The target is a DUF192 domain-containing protein from Sphingomonas.

Target sequence: MLTLTIKSANGPHVFVVERAKTAAEQERGLMYRTDLKPDGGMLFWPYPADGGAPVNANFWMKNTPSPLDILYIRADRTIARIADNTVPFSEAPIPSGEPVGAVLELMGGRSAELGIAEGDRVTWDESAK

Starting minibinder: LPEWAREFAREEDPDSPHFGMSEDEARQWMIEQLRAFEERRRAAGDEERARAAREQADELERQ

The two are predicted to dock like this:
């Protein structure tokens, strides 16, 4: 778990998220999960898992019963795109539209509820174990 | 079951939402998740996602 903050126009929003670091963890993601909390989620970092340069990402909802907001995050830690309320179980690819260095998945609808927008800055505490 | 649903139903992790269910029970559970999502999106005026969820649930029901 790690603490993550999104700095929006209406103030900071704090989350406590799981981390998908390895390729295997990133492949599974939130598949089969139904226990997501409103201030929970999963940070896919580094992305890609091998720690290489940012790339265009295509995420999906395969095996994923819980609707998500998928936030694609640039290398400079700003939000490039928010794909909100993703359809459960859908294997249709959801592109980032540009190279990204991290991906954050939140409970579907949380971004709109909290006023989180593209361009917002994201920071996280890497010292948490 | 369509292939996307078959893989989900085969997961045997005890913490999975369908643990202990038959394939038919897992199918029904998946339909319920899609119908609930459809209803929520329609109530929010999001007809595009509501339609996508309806079509996916309808595919499961055709089996």
């Amino acid at each position: 778990m790690l603490t993550l903050t999104i700095k929006s126009a209406n103030g900071p929003h704090v989350f406590v998220v799981e981390r998908a670091k390895t390729a295997a963890e990133q492949e599974r993601g939130l598949m089969y999960r139904t226990d997501l909390k409103p201030d929970g989620g999963m940070l896919f970092w580094p992305y890609p898992a091998d720690g290489g340069a940012p790339v265009n990402a295509n995420f999906w909802m395969k095996n994923t019963p819980s609707p998500l907001d998928i936030l694609y995050i640039r290398a400079d830690r700003t939000i490039a795109r928010i794909a909100d309320n993703t359809v459960p179980f859908s294997e249709a690819p959801i592109p980032s539209g540009e190279p990204v260095g991290a991906v954050l998945e939140l409970m579907g609808g949380r971004s709109a509820e909290l006023g989180i927008a593209e361009g917002d800055r994201v920071t996280w505490d890497e010292s948490a174990k | 079951l369509p292939e996307w649903a078959r893989e989900f139903a085969r997961e045997e992790d005890p913490d999975s939402p369908h643990f202990g269910m038959s394939e038919d029970e897992a199918r029904q559970w998946m339909i319920e998740q899609l119908r609930a999502f459809e209803e929520r999106r329609r109530a929010a005026g999001d007809e595009e996602r509501a339609r996508a969820a309806r079509e996916q649930a309808d595919e499961l029901e055709r089996q």

All structures and binding outcomes here are computed predictions rather than measurements.

## Round 1: D13H and A52S

What do D13H, in a binder loop, and A52S, in helix 3, do to the starting design? They are predicted to boost binding, and this becomes the reference. Serine, a little larger than alanine, rests against target V87, which A52 only grazed. H13 stays as marginal to target R28 as D13 was. Elsewhere, binder Q56 gains a hydrogen bond to the backbone of target P88, while binder E11 loses its salt bridge to R28. Neither mutation can be credited alone.

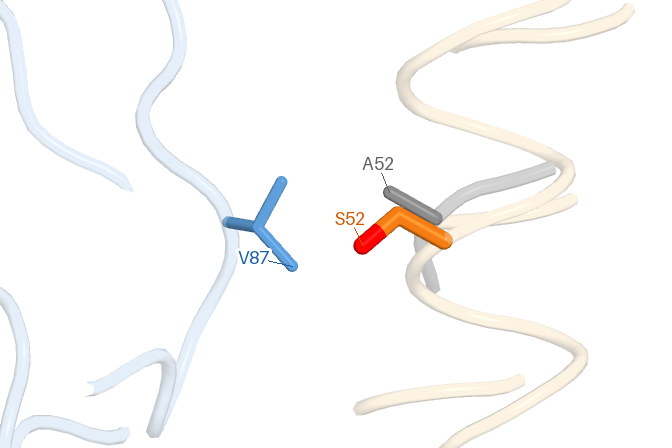
A52S beside target V87, with the old side chain gray, the new one orange and target residues blue. Here and below, any dashes link polar atoms that lie close in one sampled model; the discussion ignores those that don't recur across predictions.

## Round 2: F37L and A53P

What about F37L in helix 2 with A53P in helix 3? Predicted binding diminishes sharply, and no reliable pose emerges. Binder F37 spans target P67, N85, T86, V87 and P88, a broad patch that leucine may be too small to cover. A53 only brushes target V87, but proline could disrupt its helix.

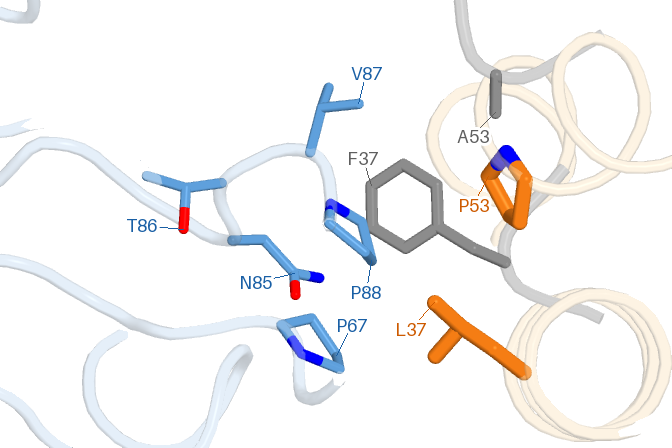
F37L and A53P with target P67, N85, T86, V87 and P88.

## Round 3: F8K and F37N

Can F8K, in helix 1, be combined with F37N? The pair is predicted to diminish binding greatly. Binder F8 lay against target Y32, N63, P65 and F89, with a backbone hydrogen bond to N63. In the variant's different pose, K8 finds no lasting partner and N37 just skims target T34. Polar side chains probably cannot replace the nonpolar surface these rings bury.

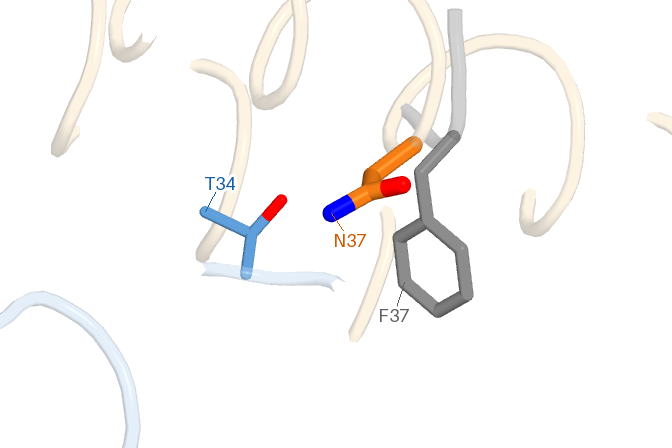
F37N near target T34, with the old binder overlaid on the new pose.

## Round 4: F8L and R41G

How does F8L fare alongside R41G in helix 2? Modelled binding is much diminished, with no dependable placement of the binder. Leucine is hydrophobic but lacks the flat ring that fits between target Y32 and F89. Glycine removes the side chain that leaned on target N85 and may loosen the helix. Either could be responsible.

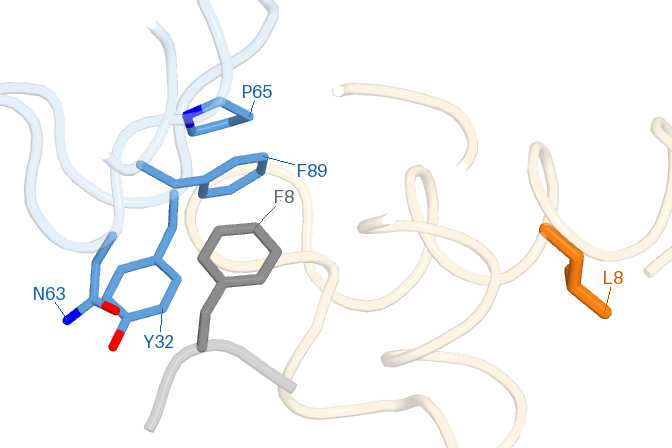
F8L among target Y32, N63, P65 and F89, with the variant overlaid on the earlier pose.

## Round 5: E7H and F8W

What follows from E7H and F8W, neighbors in helix 1? They are predicted to diminish binding. H7 gives up glutamate's salt bridge with target K62 and hardly reaches target Y32. W8 keeps only Y32 from phenylalanine's partners, suggesting that the larger ring fits this site poorly.

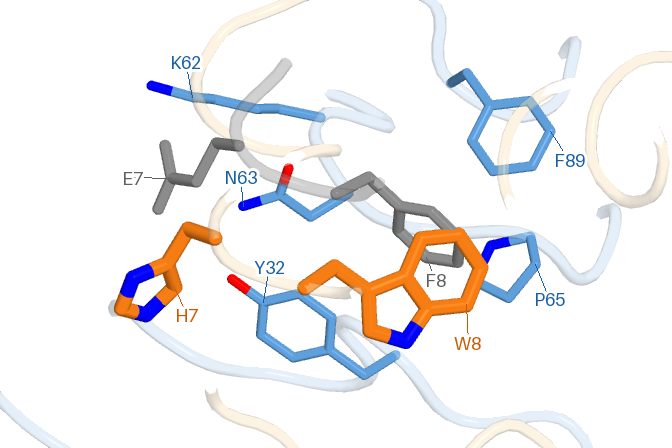
F8W and E7H with target Y32, K62, N63, P65 and F89.

## Round 6: Q56L

What does Q56L do by itself in helix 3? It is predicted to boost binding and joins the reference. Glutamine's hydrogen bond to the backbone of target P88 gives way to leucine sitting against target S90. An exposed hydrogen bond competes with water, so a snug nonpolar contact may be worth more here.

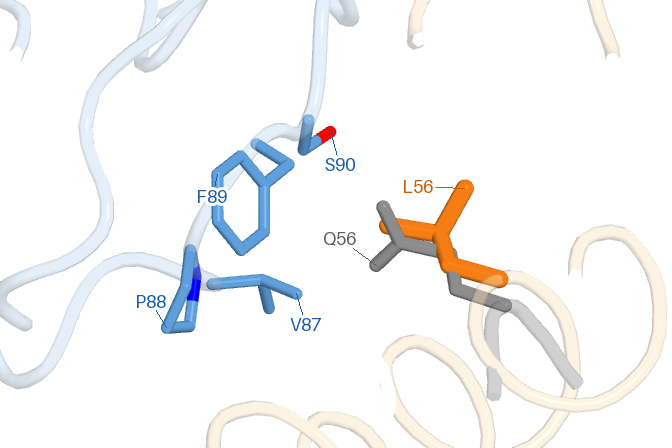
Q56L beside target V87, P88, F89 and S90.

## Round 7: F8Q and L56Y

What happens with F8Q and L56Y? Predicted binding is heavily diminished. The pose shifts, leaving Q8 away from phenylalanine's site and at the fringe of target R28, while Y56 meets target F89 instead of S90. Binder E12 forms a salt bridge with R28, but the one between binder E7 and target K62 disappears. Losing the F8 ring may have unseated helix 1, though Y56 could contribute.

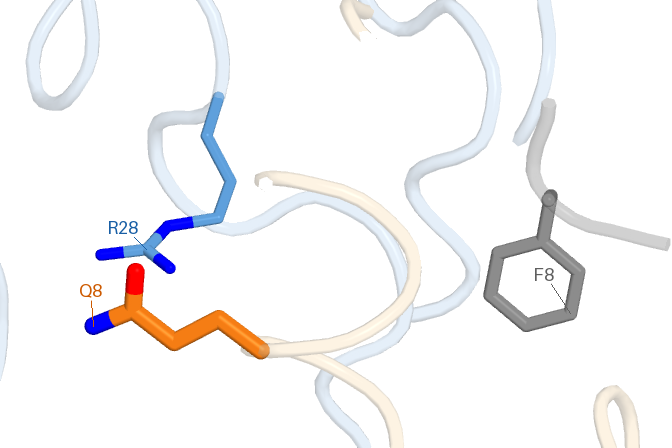
F8Q near target R28, with the old binder overlaid on the new pose.

## Round 8: F8Y

Does one added hydroxyl, F8Y, matter? Yes, it is predicted to diminish binding. Y8 leaves the site formed by target Y32, N63, P65 and F89 to lie along target R28 and R33, hydrogen bonding to the latter. This lone mutation suggests that the original site is ill suited to a polar tip on the ring.

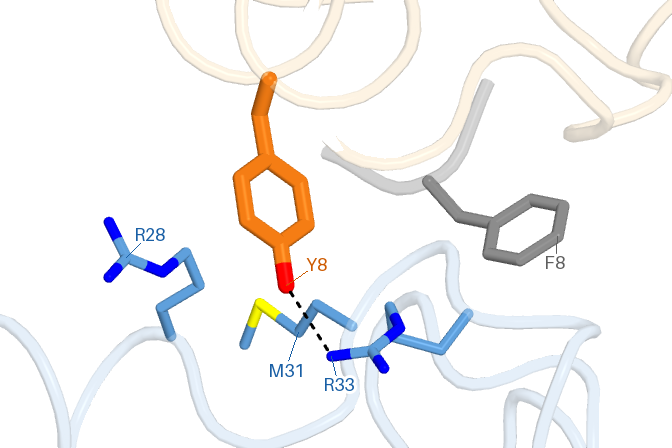
F8Y with target R28, M31 and R33, with the old binder overlaid on the new pose.

## Round 9: M30W

How does the binder respond to M30W in helix 2? Computed binding diminishes steeply. Methionine touched target F89, and tryptophan extends to target Y32 and N63 as well. Meanwhile binder F8 loses Y32, W4 loses F89, and E7 loses its salt bridge to target K62. The bulky ring seems to crowd helix 1 out of place.

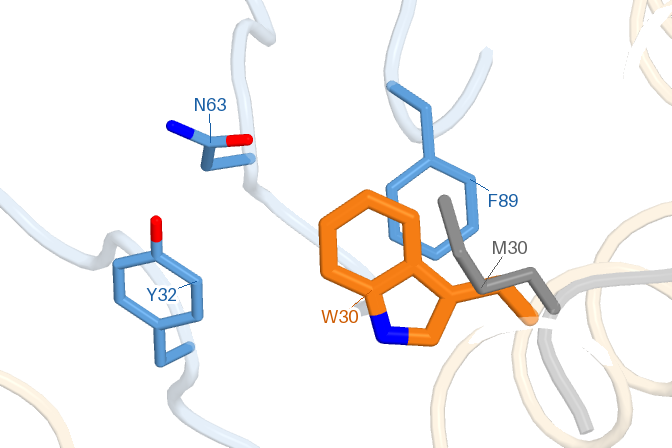
M30W with target Y32, N63 and F89.

## Round 10: W4L and R41A

And W4L, in helix 1, with R41A? Predicted binding is essentially unchanged, so the reference stays. L4 contacts target E91 instead of F89, and A41 no longer reaches target N85. Binder E7 loses its salt bridge, while binder H13 gains a hydrogen bond to target R28. Gains may offset losses, but neither original side chain looks indispensable.

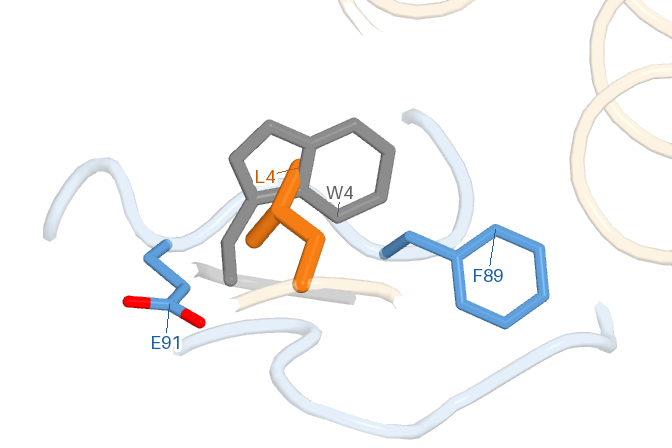
W4L beside target F89 and E91.

## Round 11: L34Y and R49L

Where do L34Y in helix 2 and R49L in helix 3 lead? They are predicted to diminish binding severely, and the complex cannot be modelled with confidence. Binder L34 nestles against target P88 and F89, where tyrosine may be too bulky. Binder R49 forms a salt bridge with target D84 and hydrogen bonds to the backbone of D84 and N85, none of which a leucine side chain can make.

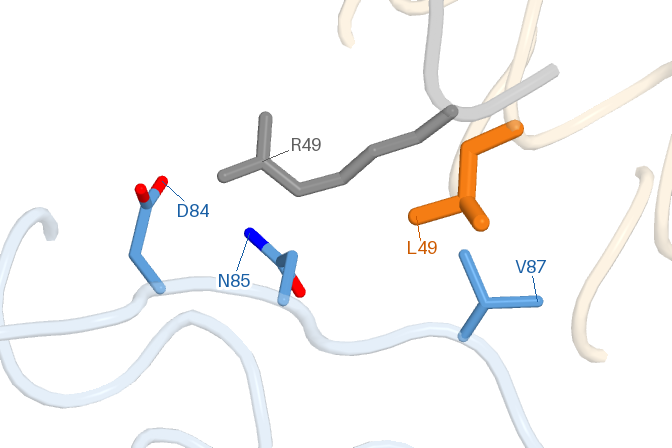
R49L with target D84, N85 and V87.

## Round 12: R41D and A53V

What is the effect of R41D with A53V? Expected binding is greatly diminished. D41 hydrogen bonds to target N85, and V53 only brushes target V87 and P88, but binder F37 loses its hold on N85, T86 and V87. Since alanine was tolerated at 41, the likelier problem is the new negative charge or the branched valine disturbing how F37 sits.

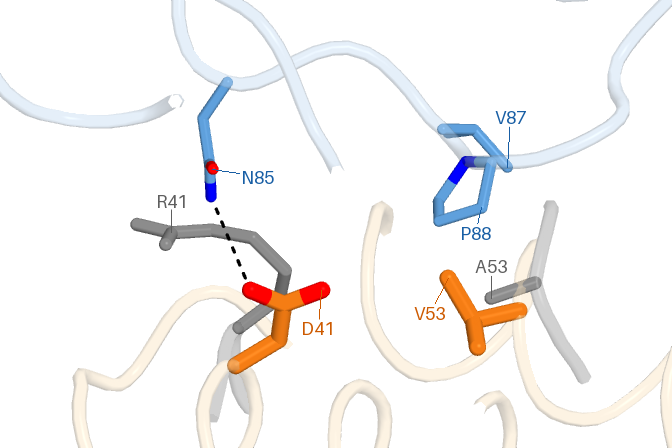
R41D and A53V with target N85, V87 and P88.

## Round 13: E7N and L56N

What if both E7N and L56N go in? The model predicts strongly diminished binding. N7 still touches target K62 but has no charge for a salt bridge. N56 loses target S90 and merely grazes V87 and P88, while binder S52 comes off V87. The short polar side chains may weaken helices 1 and 3 as contact surfaces at once.

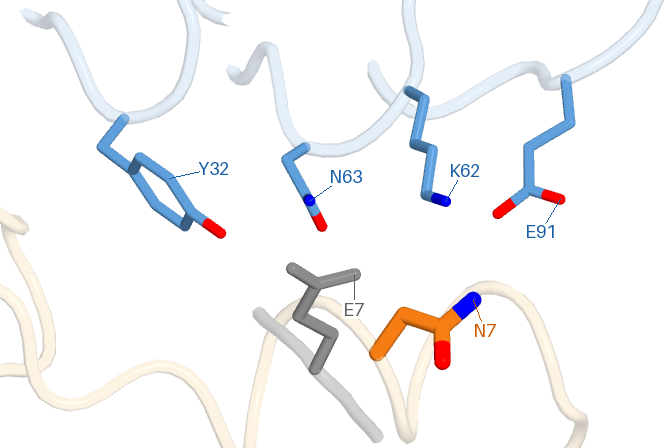
E7N with target Y32, K62, N63 and E91.

## Round 14: Q33E and L34Q

How do Q33E and L34Q play out in helix 2? They diminish predicted binding by a wide margin and yield no trustworthy pose. Binder Q33 was only at the edge of target F89, whereas L34 covered P88 and F89. Placing a charge and a polar amide by this hydrophobic surface probably makes it costly to bury.

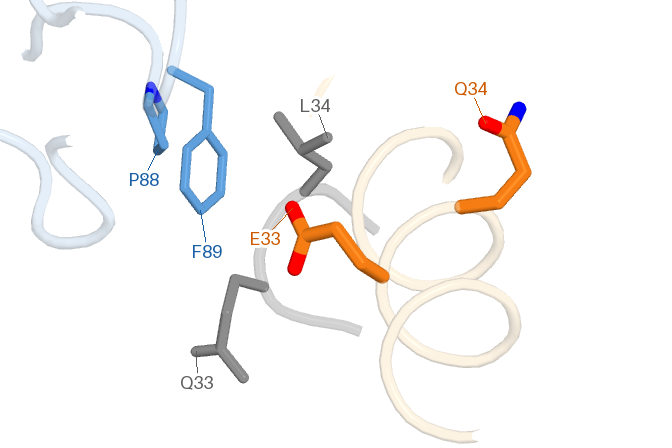
L34Q and Q33E near target P88 and F89, with the variant overlaid on the earlier pose.

## Round 15: W4F and R49H

What comes of W4F with R49H? The pair is predicted to boost binding and is carried into the reference. F4 retains target F89 and adds E91. H49 keeps a hydrogen bond to the backbone of target N85 and contact with V87, but drops the salt bridge to D84. Binder D46 also ends up near that like-charged residue. The smaller side chains may fit better, though the contacts do not fully explain the gain.

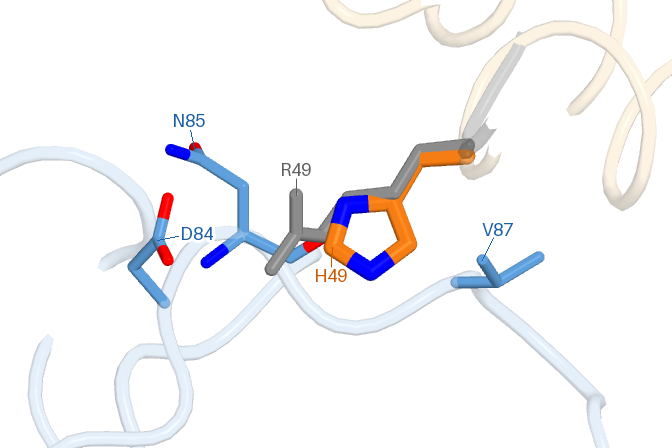
R49H with target D84, N85 and V87.

## Round 16: E11R

What does the charge reversal E11R do in the loop after helix 1? It is predicted to diminish binding. Glutamate lay against target Y32, whereas arginine sits near the positive target R28. Binder F8 loses Y32 and its backbone hydrogen bond to target N63, and E7 loses its salt bridge. Repulsion plausibly nudges helix 1 aside.

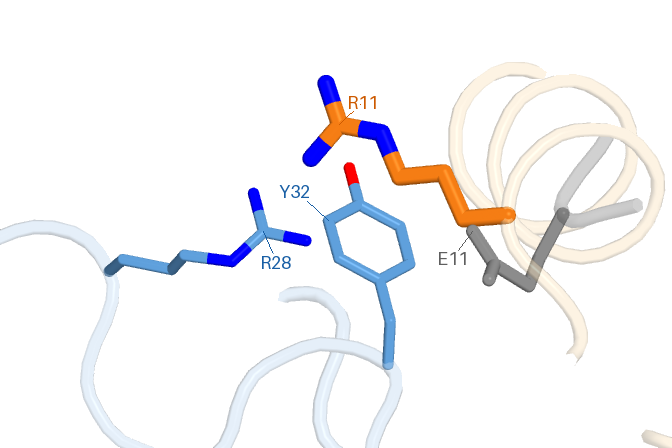
E11R with target R28 and Y32, with the old binder overlaid on the new pose.

## What this target wants

The best design comes from round 15 and carries W4F, D13H, R49H, A52S and Q56L. Its interface is modelled confidently, and its predicted binding is greatly boosted over the start.

Final minibinder: LPEFAREFAREEHPDSPHFGMSEDEARQWMIEQLRAFEERRRAAGDEEHARSARELADELERQ

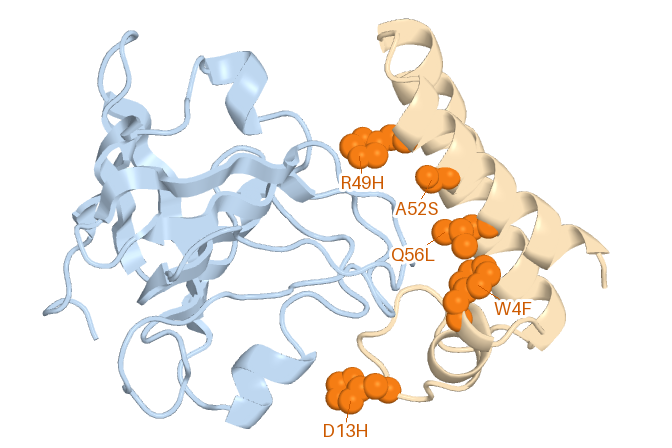
The final complex, with the target pale blue, the binder pale orange and side chains that differ from the start as orange spheres.

The predictions favor a closely fitted hydrophobic center. Binder F8 sits among target Y32, N63, P65 and F89, and even tyrosine falls short there. Binder F37 covers target P67 and N85 through P88, with M30 and L34 against target F89. The case for F37 and L34 is less direct, since they changed only in paired mutations.

Around that center, the predictions favor leucine at binder position 56 against target S90, small residues at 52 and 53 near target V87, and glutamates at 7 and 11 toward target K62 and Y32. Phenylalanine at 4 works together with histidine at 49, which keeps the hydrogen bond to the backbone of target N85 without a salt bridge to D84.

They weigh against polar replacements in the center, tryptophan at 30, arginine at 11 near target R28 and, less certainly, proline or glycine within the helices. New contacts seem to be worth little when they displace F8 or F37.